Interviewer: What is the target?

Designer: A DsbA family protein from Actinomycetes.

Interviewer: Here is its sequence: MQLVEFIDFECRRCRATQPFIDELRADYAGRVDFVVRYFPLPGHVNSTHAAIAVEAAAQQGTFEEMAAVMWDTHGHWGRSRTPQTSLFRSFAAELDLDMAAYDAAVEDPATAARVRQDFEDGLALGVTGTPTYFLDGALIRPKDETDLRRMIDDALAG

And the starting minibinder, 66 residues long: MERELTPKEIADFILNSGDVWVWSSSGSNPPQWHRRPASDSRFSSARIPRRRIRVDRDGRLFLILR

Modelled complex:
């Protein structure tokens, strides 16, 4: 069974739901696979920059750590009207990444293309906002955390 | 000349369109984030290109037939 989440690291709703998604990953370990696709919203100044930064860090095995930093610091950068790429670079430094490799990955057109592919796939699937969830390929629109948990439980029982 | 996509076809599209980040376990190993390549044999269903997917006003997904 798979739960897919299309996310935008700048999105306030995505930030608000992440503690609950962390709980689901723990509660459904071994029964549900959790899939993440980037969907940086066009109206956000830093959505694409943040996705590129996370993907660049992930090349050094720190996907989870960099994503967590993005969520934990969201209040500092998520309302900014200016690019926060220097701030994101400082997160990579704080994680003790190879900074030459990080900088090369951020600047590599392949990194941006990887993020763009996720976004274009989301558009093709009718994704218009974040977070958007697919459960075993079915678009779901949970009302709240209890409803999402119920939908997962129902799918596991069926 | 179109039909509605099944949930399985949509799931296969999501997993086969490129590399993805997955939180999952393998065998007896605890779950962890890993990059799943698009060519993973577990998802070897025929790939649907984006240009053949149409979304209607209600968000329903259709395969455009040739």
């Amino acid at each position: 069974m798979q739960l897919v989440e299309f996310i935008d690291f700048e999105c306030r709703r995505c930030r608000a739901t992440q503690p609950f998604i962390d709980e689901l990953r723990a509660d459904y370990a071994g029964r549900v696979d959790f899939v993440v696709r980037y969907f940086p919203l066009p109206g956000h100044v830093n959505s694409t920059h943040a996705a590129i930064a996370v993907e660049a860090a992930a090349q050094q095995g720190t996907f989870e750590e960099m994503a967590a930093v993005m969520w934990d610091t969201h209040g500092h950068w998520g309302r900014s009207r200016t690019p926060q790429t220097s701030l994101f670079r400082s997160f990579a430094a704080e994680l003790d990444l190879d900074m030459a490799a990080y900088d090369a990955a951020v600047e590599d057109p392949a990194t941006a293309a990887r993020v763009r592919q996720d976004f274009e796939d989301g558009l093709a699937l009718g994704v218009t906002g974040t977070p958007t969830y697919f459960l075993d390929g079915a678009l779901i629109r949970p009302k709240d955390e209890t409803d999402l948990r119920r939908m997962i439980d129902d799918a596991l029982a069926g | 000349m179109e039909r509605e996509l099944t949930p399985k076809e949509i799931a296969d599209f999501i997993l086969n369109s490129g590399d993805v980040w997955v939180w999952s376990s393998s065998g007896s190993n605890p779950p962890q984030w890993h990059r799943r390549p698009a060519s993973d044999s577990r998802f070897s269903s025929a790939r649907i290109p984006r240009r053949r997917i149409r979304v209607d006003r209600d968000g329903r997904l259709f395969l455009i037939l040739r």

Where does it sit?

Designer: One binder strand pairs with the target's strand around Phe34 to Val36, while the binder's helix lies against target Val4, Leu125 and Phe134. All structures and effects here are model predictions, and real binding may differ.

Interviewer: Each round is compared with the best design so far, the reference. Does I10F/L61A make the binder stick better?

Designer: No, predicted binding is far worse. In the binder's helix, Ile10 packs against target Phe134 and Gly137, whereas Phe10 meets Ala124 and Leu125 in a shifted pose. Shortening binder Leu61 removes its contact with target Leu125. Either substitution could be responsible.

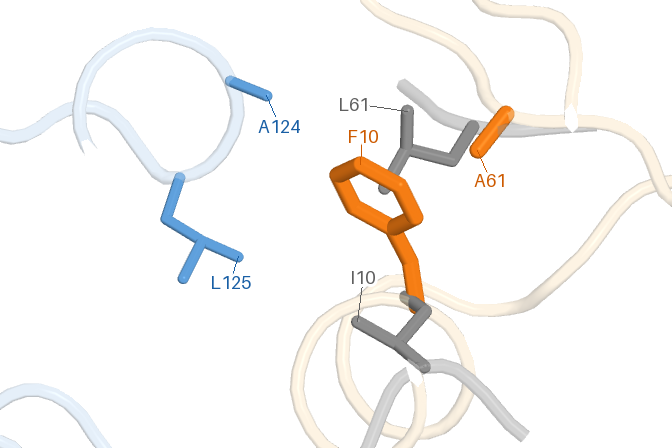
I10F/L61A near target Ala124 and Leu125, with the old binder laid onto the new pose, old side chains gray, new ones orange and target residues blue. These views use one predicted model apiece and draw its polar contacts as dashes; only those that persist from model to model count as bonds in the text.

Interviewer: Would you expect F13N to loosen the hold?

Designer: Yes, drastically, in the prediction. The helix's Phe13 rests on target Asp121 and Leu125, and with asparagine the binder has no reliable placement. A small polar group probably cannot replace the ring's broad nonpolar surface.

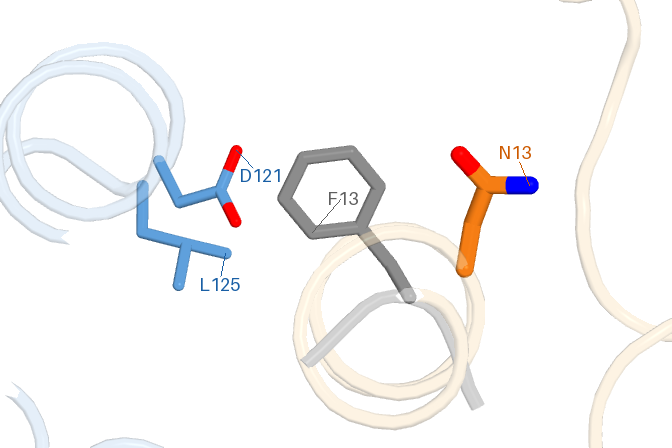
F13N beside target Asp121 and Leu125.

Interviewer: Imagine S17E/W23E. How would affinity compare?

Designer: It is computed to be far lower. Binder Ser17, in a loop, hydrogen-bonds to target Arg37, Asp121 and Gln117, while glutamate only grazes Arg114 and Gln117. On the pairing strand, Glu23 loses Trp23's packing on target Arg25 and Phe34, and the backbone bond to Phe34. Two anchors go at once.

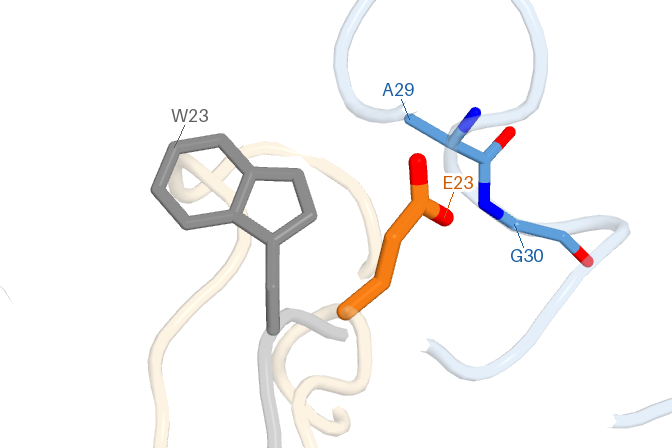
W23E with target Ala29 and Gly30, the old binder laid onto the new pose.

Interviewer: Is F13K a poorer binder than the reference?

Designer: Yes, it is predicted to be much poorer, again without a dependable pose. Lysine could in principle pair with target Asp121, but the ring's packing there and on Leu125 seems to matter more.

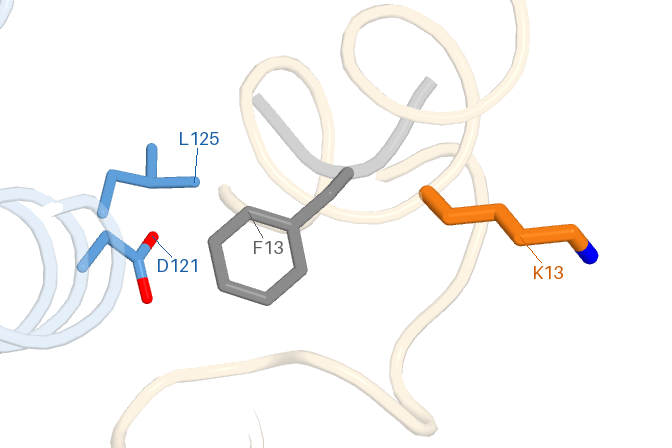
F13K beside target Asp121 and Leu125.

Interviewer: Would P31G hurt the grip?

Designer: No, modelled binding holds steady. Pro31, in a binder loop, touches target Ala29, and glycine makes no lasting contact. That touch appears dispensable.

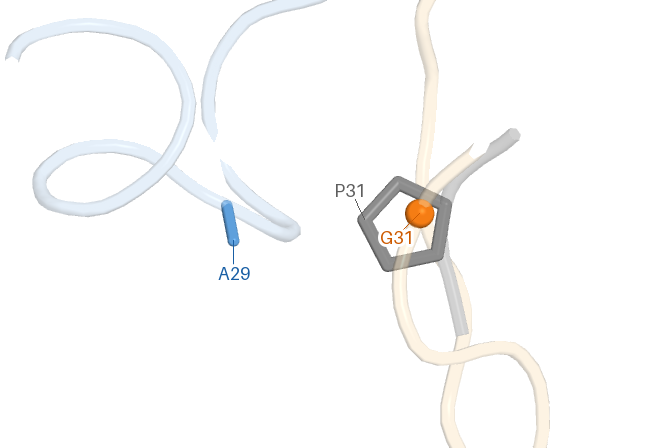
P31G near target Ala29.

Interviewer: Does W23Y improve binding?

Designer: Yes, it is predicted to, and it becomes the reference. Like tryptophan, Tyr23 packs against target Arg25 and Phe34 and keeps the backbone bond to Phe34. The smaller ring may fit better, but the contacts don't explain the gain.

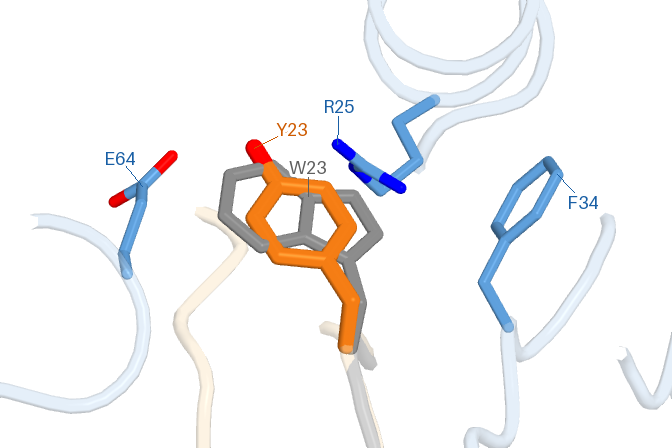
W23Y among target Arg25, Phe34 and Glu64.

Interviewer: Would S17R/V22M loosen the hold?

Designer: No, the modelled hold tightens, and both are carried forward. Binder Arg17 trades serine's hydrogen bonds for a salt bridge to target Asp121. On the pairing strand, Met22 keeps valine's contact with target Val35 and also reaches Asp33. Charge pairing and longer reach could both help, but the credit can't be divided.

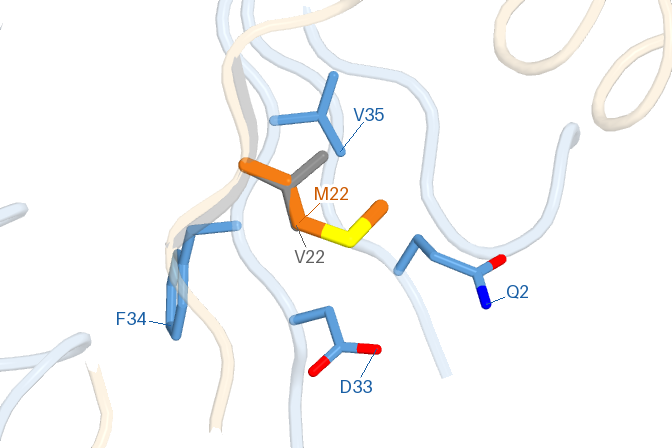
V22M with target Gln2, Asp33, Phe34 and Val35.

Interviewer: How would affinity compare with Y23D/G59Y?

Designer: Expected affinity is lower. Binder Asp23 gains a salt bridge to target Arg25 and keeps the backbone bond, but stops packing on Phe34. Tyr59, on another binder strand, packs on target Leu139, which glycine only brushed. Losing the ring at 23 may outweigh these additions, though Tyr59 could also be the cause.

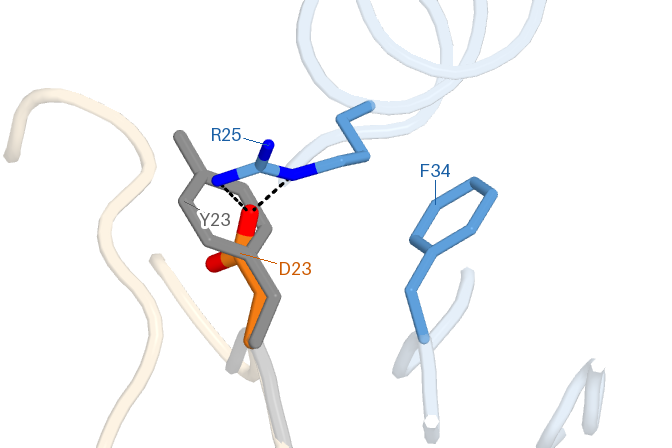
Y23D beside target Arg25 and Phe34.

Interviewer: Is M22R a poorer binder?

Designer: Yes, far poorer by prediction. Like methionine, Arg22 packs on target Asp33 and Val35, and it adds a salt bridge to Asp33. The contacts alone don't account for the drop. Perhaps holding a charge against nonpolar Val35 costs more than the bridge repays.

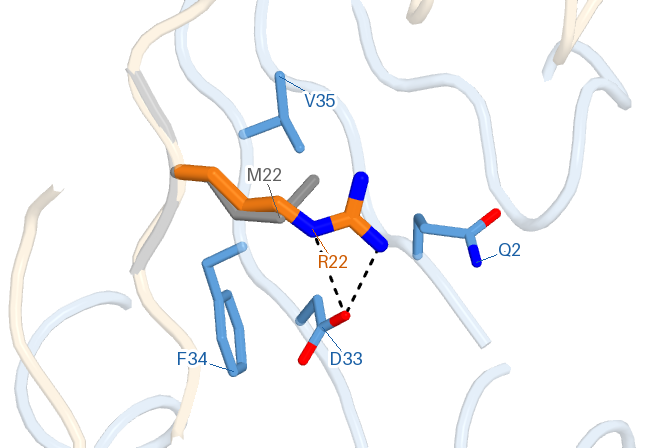
M22R with target Gln2, Asp33, Phe34 and Val35.

Interviewer: Would S25H weaken the grip?

Designer: No, it should stay about the same, according to the model. Binder Ser25, in a loop, skims target Gly30 and Asp33. Histidine settles against Gly30, but that peripheral contact seems to add little.

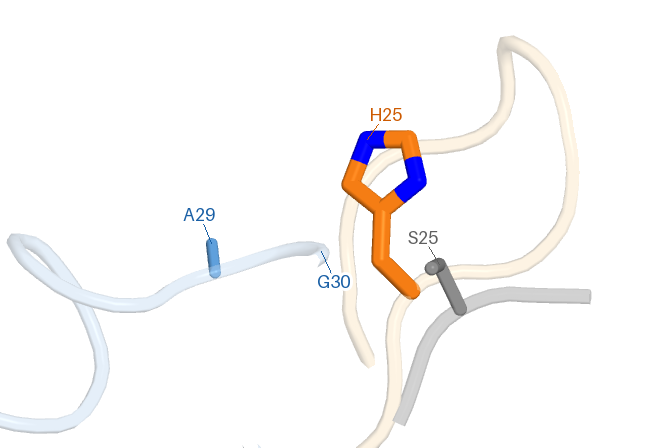
S25H near target Ala29 and Gly30.

Interviewer: Does V20I make it stick better?

Designer: No, predicted binding stays roughly where it was. On the pairing strand, Val20 touches target Val35 and Arg37, and isoleucine keeps only Val35. Either branched nonpolar side chain appears to serve.

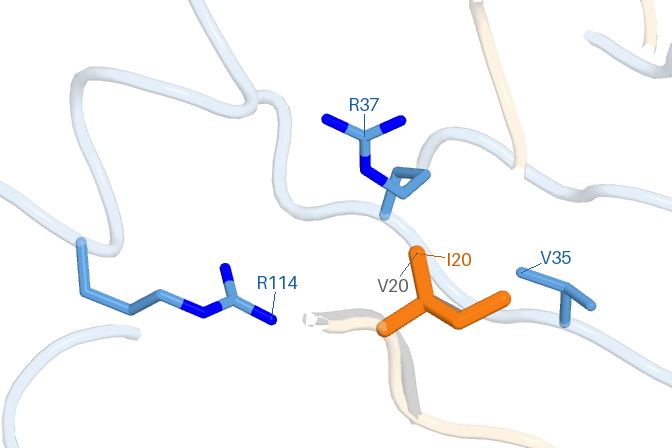
V20I with target Val35, Arg37 and Arg114.

Interviewer: Would you expect R17S/Y23W to loosen the hold?

Designer: Yes, the computed hold loosens. Binder Ser17 regains its hydrogen bonds but gives up the salt bridge to target Asp121, while Trp23 has the same partners as tyrosine. This fits the earlier preference for Tyr23, without isolating what Arg17 contributes.

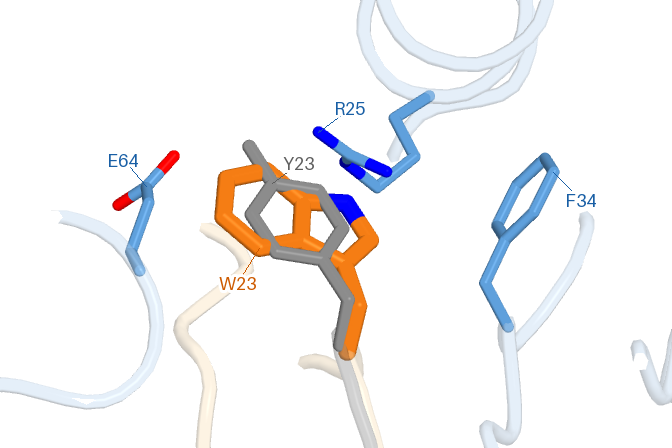
Y23W among target Arg25, Phe34 and Glu64.

Interviewer: Picture W21V/M22F. What happens to affinity?

Designer: It falls sharply in the prediction. Binder Trp21 packs on target Ala58 and Phe63, hydrogen-bonds to Glu55 and pairs with Val36's backbone. Valine loses all of that, Phe22 only brushes target Phe34 and Val35, and binder Val20 loses its contacts too. The strand seems to come unseated, through either substitution or both.

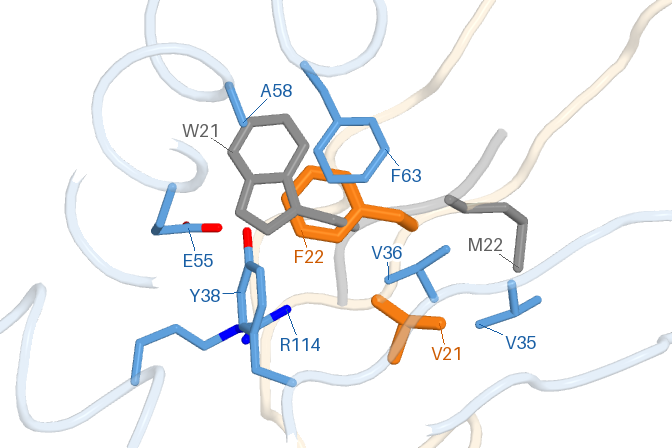
W21V/M22F with target Val35, Val36, Tyr38, Glu55, Ala58, Phe63 and Arg114, the old binder laid onto the new pose.

Interviewer: Is I10T/Y23L poorer than the reference?

Designer: Yes, it is modelled as much poorer. Binder Thr10 still touches target Phe134 and Gly137, but brings a hydroxyl to a nonpolar patch. Leu23 keeps target Arg25 and the backbone bond, yet no longer packs on Phe34. Both are plausible costs.

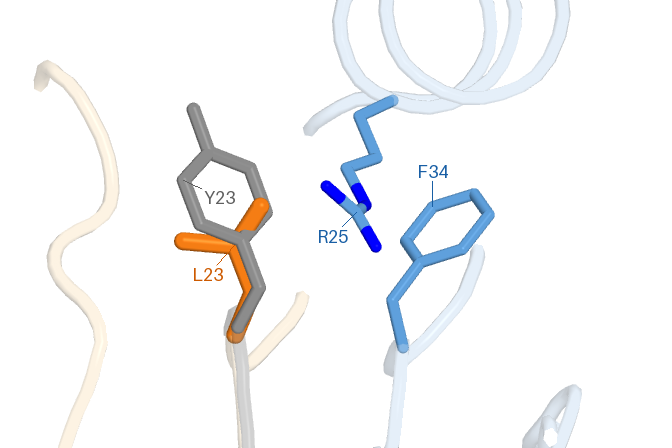
Y23L beside target Arg25 and Phe34.

Interviewer: Would M22L hurt the grip?

Designer: Yes, it is expected to weaken binding. Leu22 keeps target Asp33 but loses Val35. Methionine's flexible, unbranched chain seems better shaped to cover both.

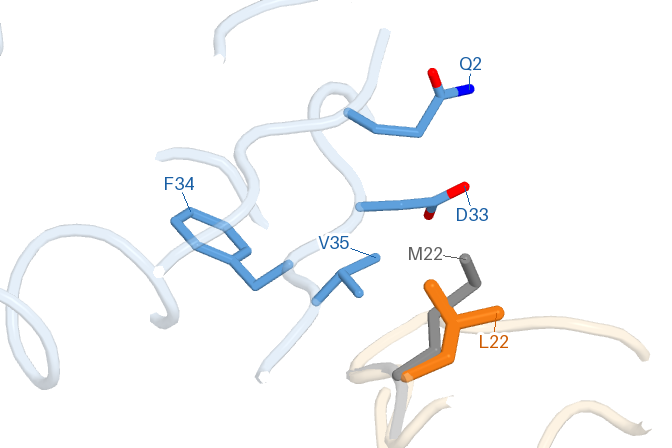
M22L with target Gln2, Asp33, Phe34 and Val35.

Interviewer: Does D19Y improve binding?

Designer: No, the prediction barely moves. Asp19, in a binder loop, bonds to target Arg114 through a backbone hydrogen bond. Tyrosine keeps that, packs on Arg114, and adds hydrogen bonds to it and to Glu55. Those bonds may merely replace ones made with water.

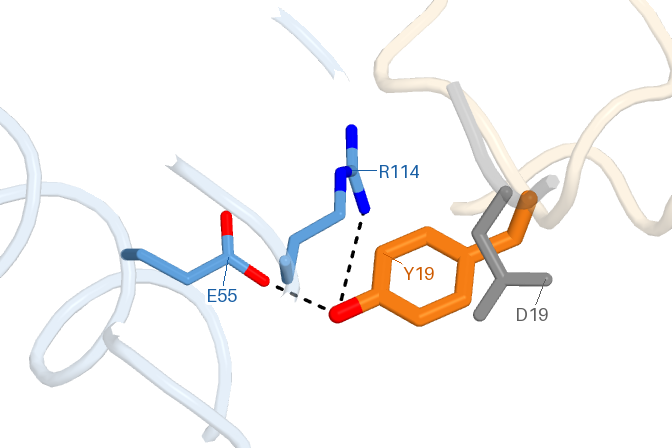
D19Y beside target Glu55 and Arg114.

Interviewer: Would W21L loosen the hold?

Designer: No, the predicted hold is about unchanged. Leu21 loses tryptophan's hydrogen bond to target Glu55, but retains the packing on Ala58 and Phe63 and the backbone bond to Val36. Nonpolar reach and strand pairing seem to be what count here.

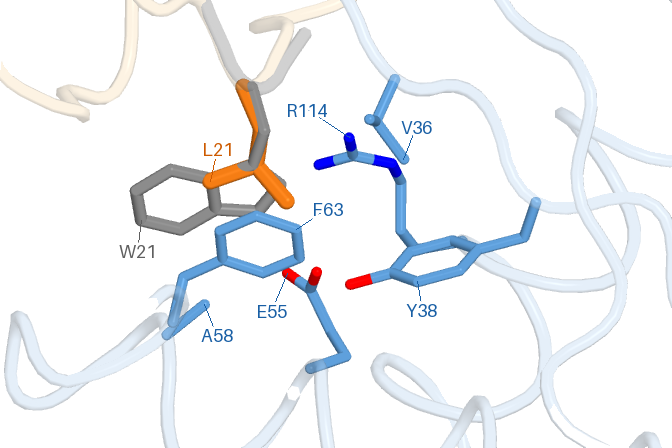
W21L with target Val36, Tyr38, Glu55, Ala58, Phe63 and Arg114.

Interviewer: Which design comes out best overall?

Designer: The one carrying S17R/V22M/W23Y. It is predicted to bind far better than the start, with a confidently modelled interface.

Its sequence is: MERELTPKEIADFILNRGDVWMYSSSGSNPPQWHRRPASDSRFSSARIPRRRIRVDRDGRLFLILR

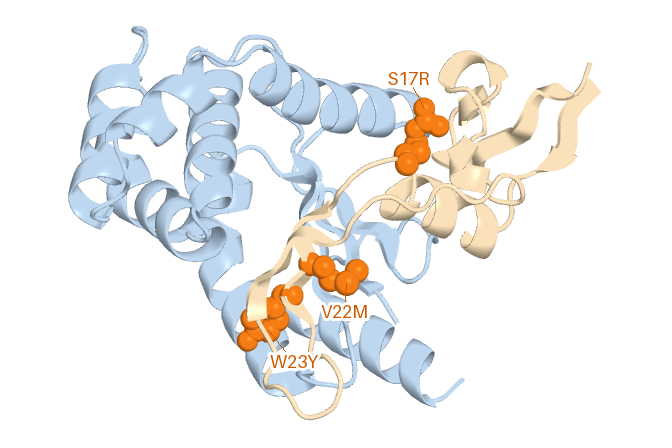
The whole final complex, with the target pale blue, the binder pale orange and side chains that differ from the start as orange spheres.

Interviewer: So what does this target want from a binder?

Designer: The predictions favor a strand paired with target Phe34 and Val36. On it, binder position 21 suits tryptophan or leucine, reaching target Ala58 and Phe63. Position 22 does best with methionine across target Asp33 and Val35, and position 23 with tyrosine against target Arg25 and Phe34.

In the helix, they favor Phe13 on target Leu125. They also support keeping binder Ile10 and Leu61 for nonpolar packing and Arg17 opposite target Asp121, though those were only changed alongside other substitutions.

They argue against asparagine or lysine at binder position 13, arginine or leucine at 22, and probably losing the ring at 23. Binder positions 19, 20, 25 and 31 tolerate the substitutions tried, with no predicted gain. An added salt bridge or hydrogen bond is not enough by itself, and well-fitted packing along the strand and helix appears to matter more.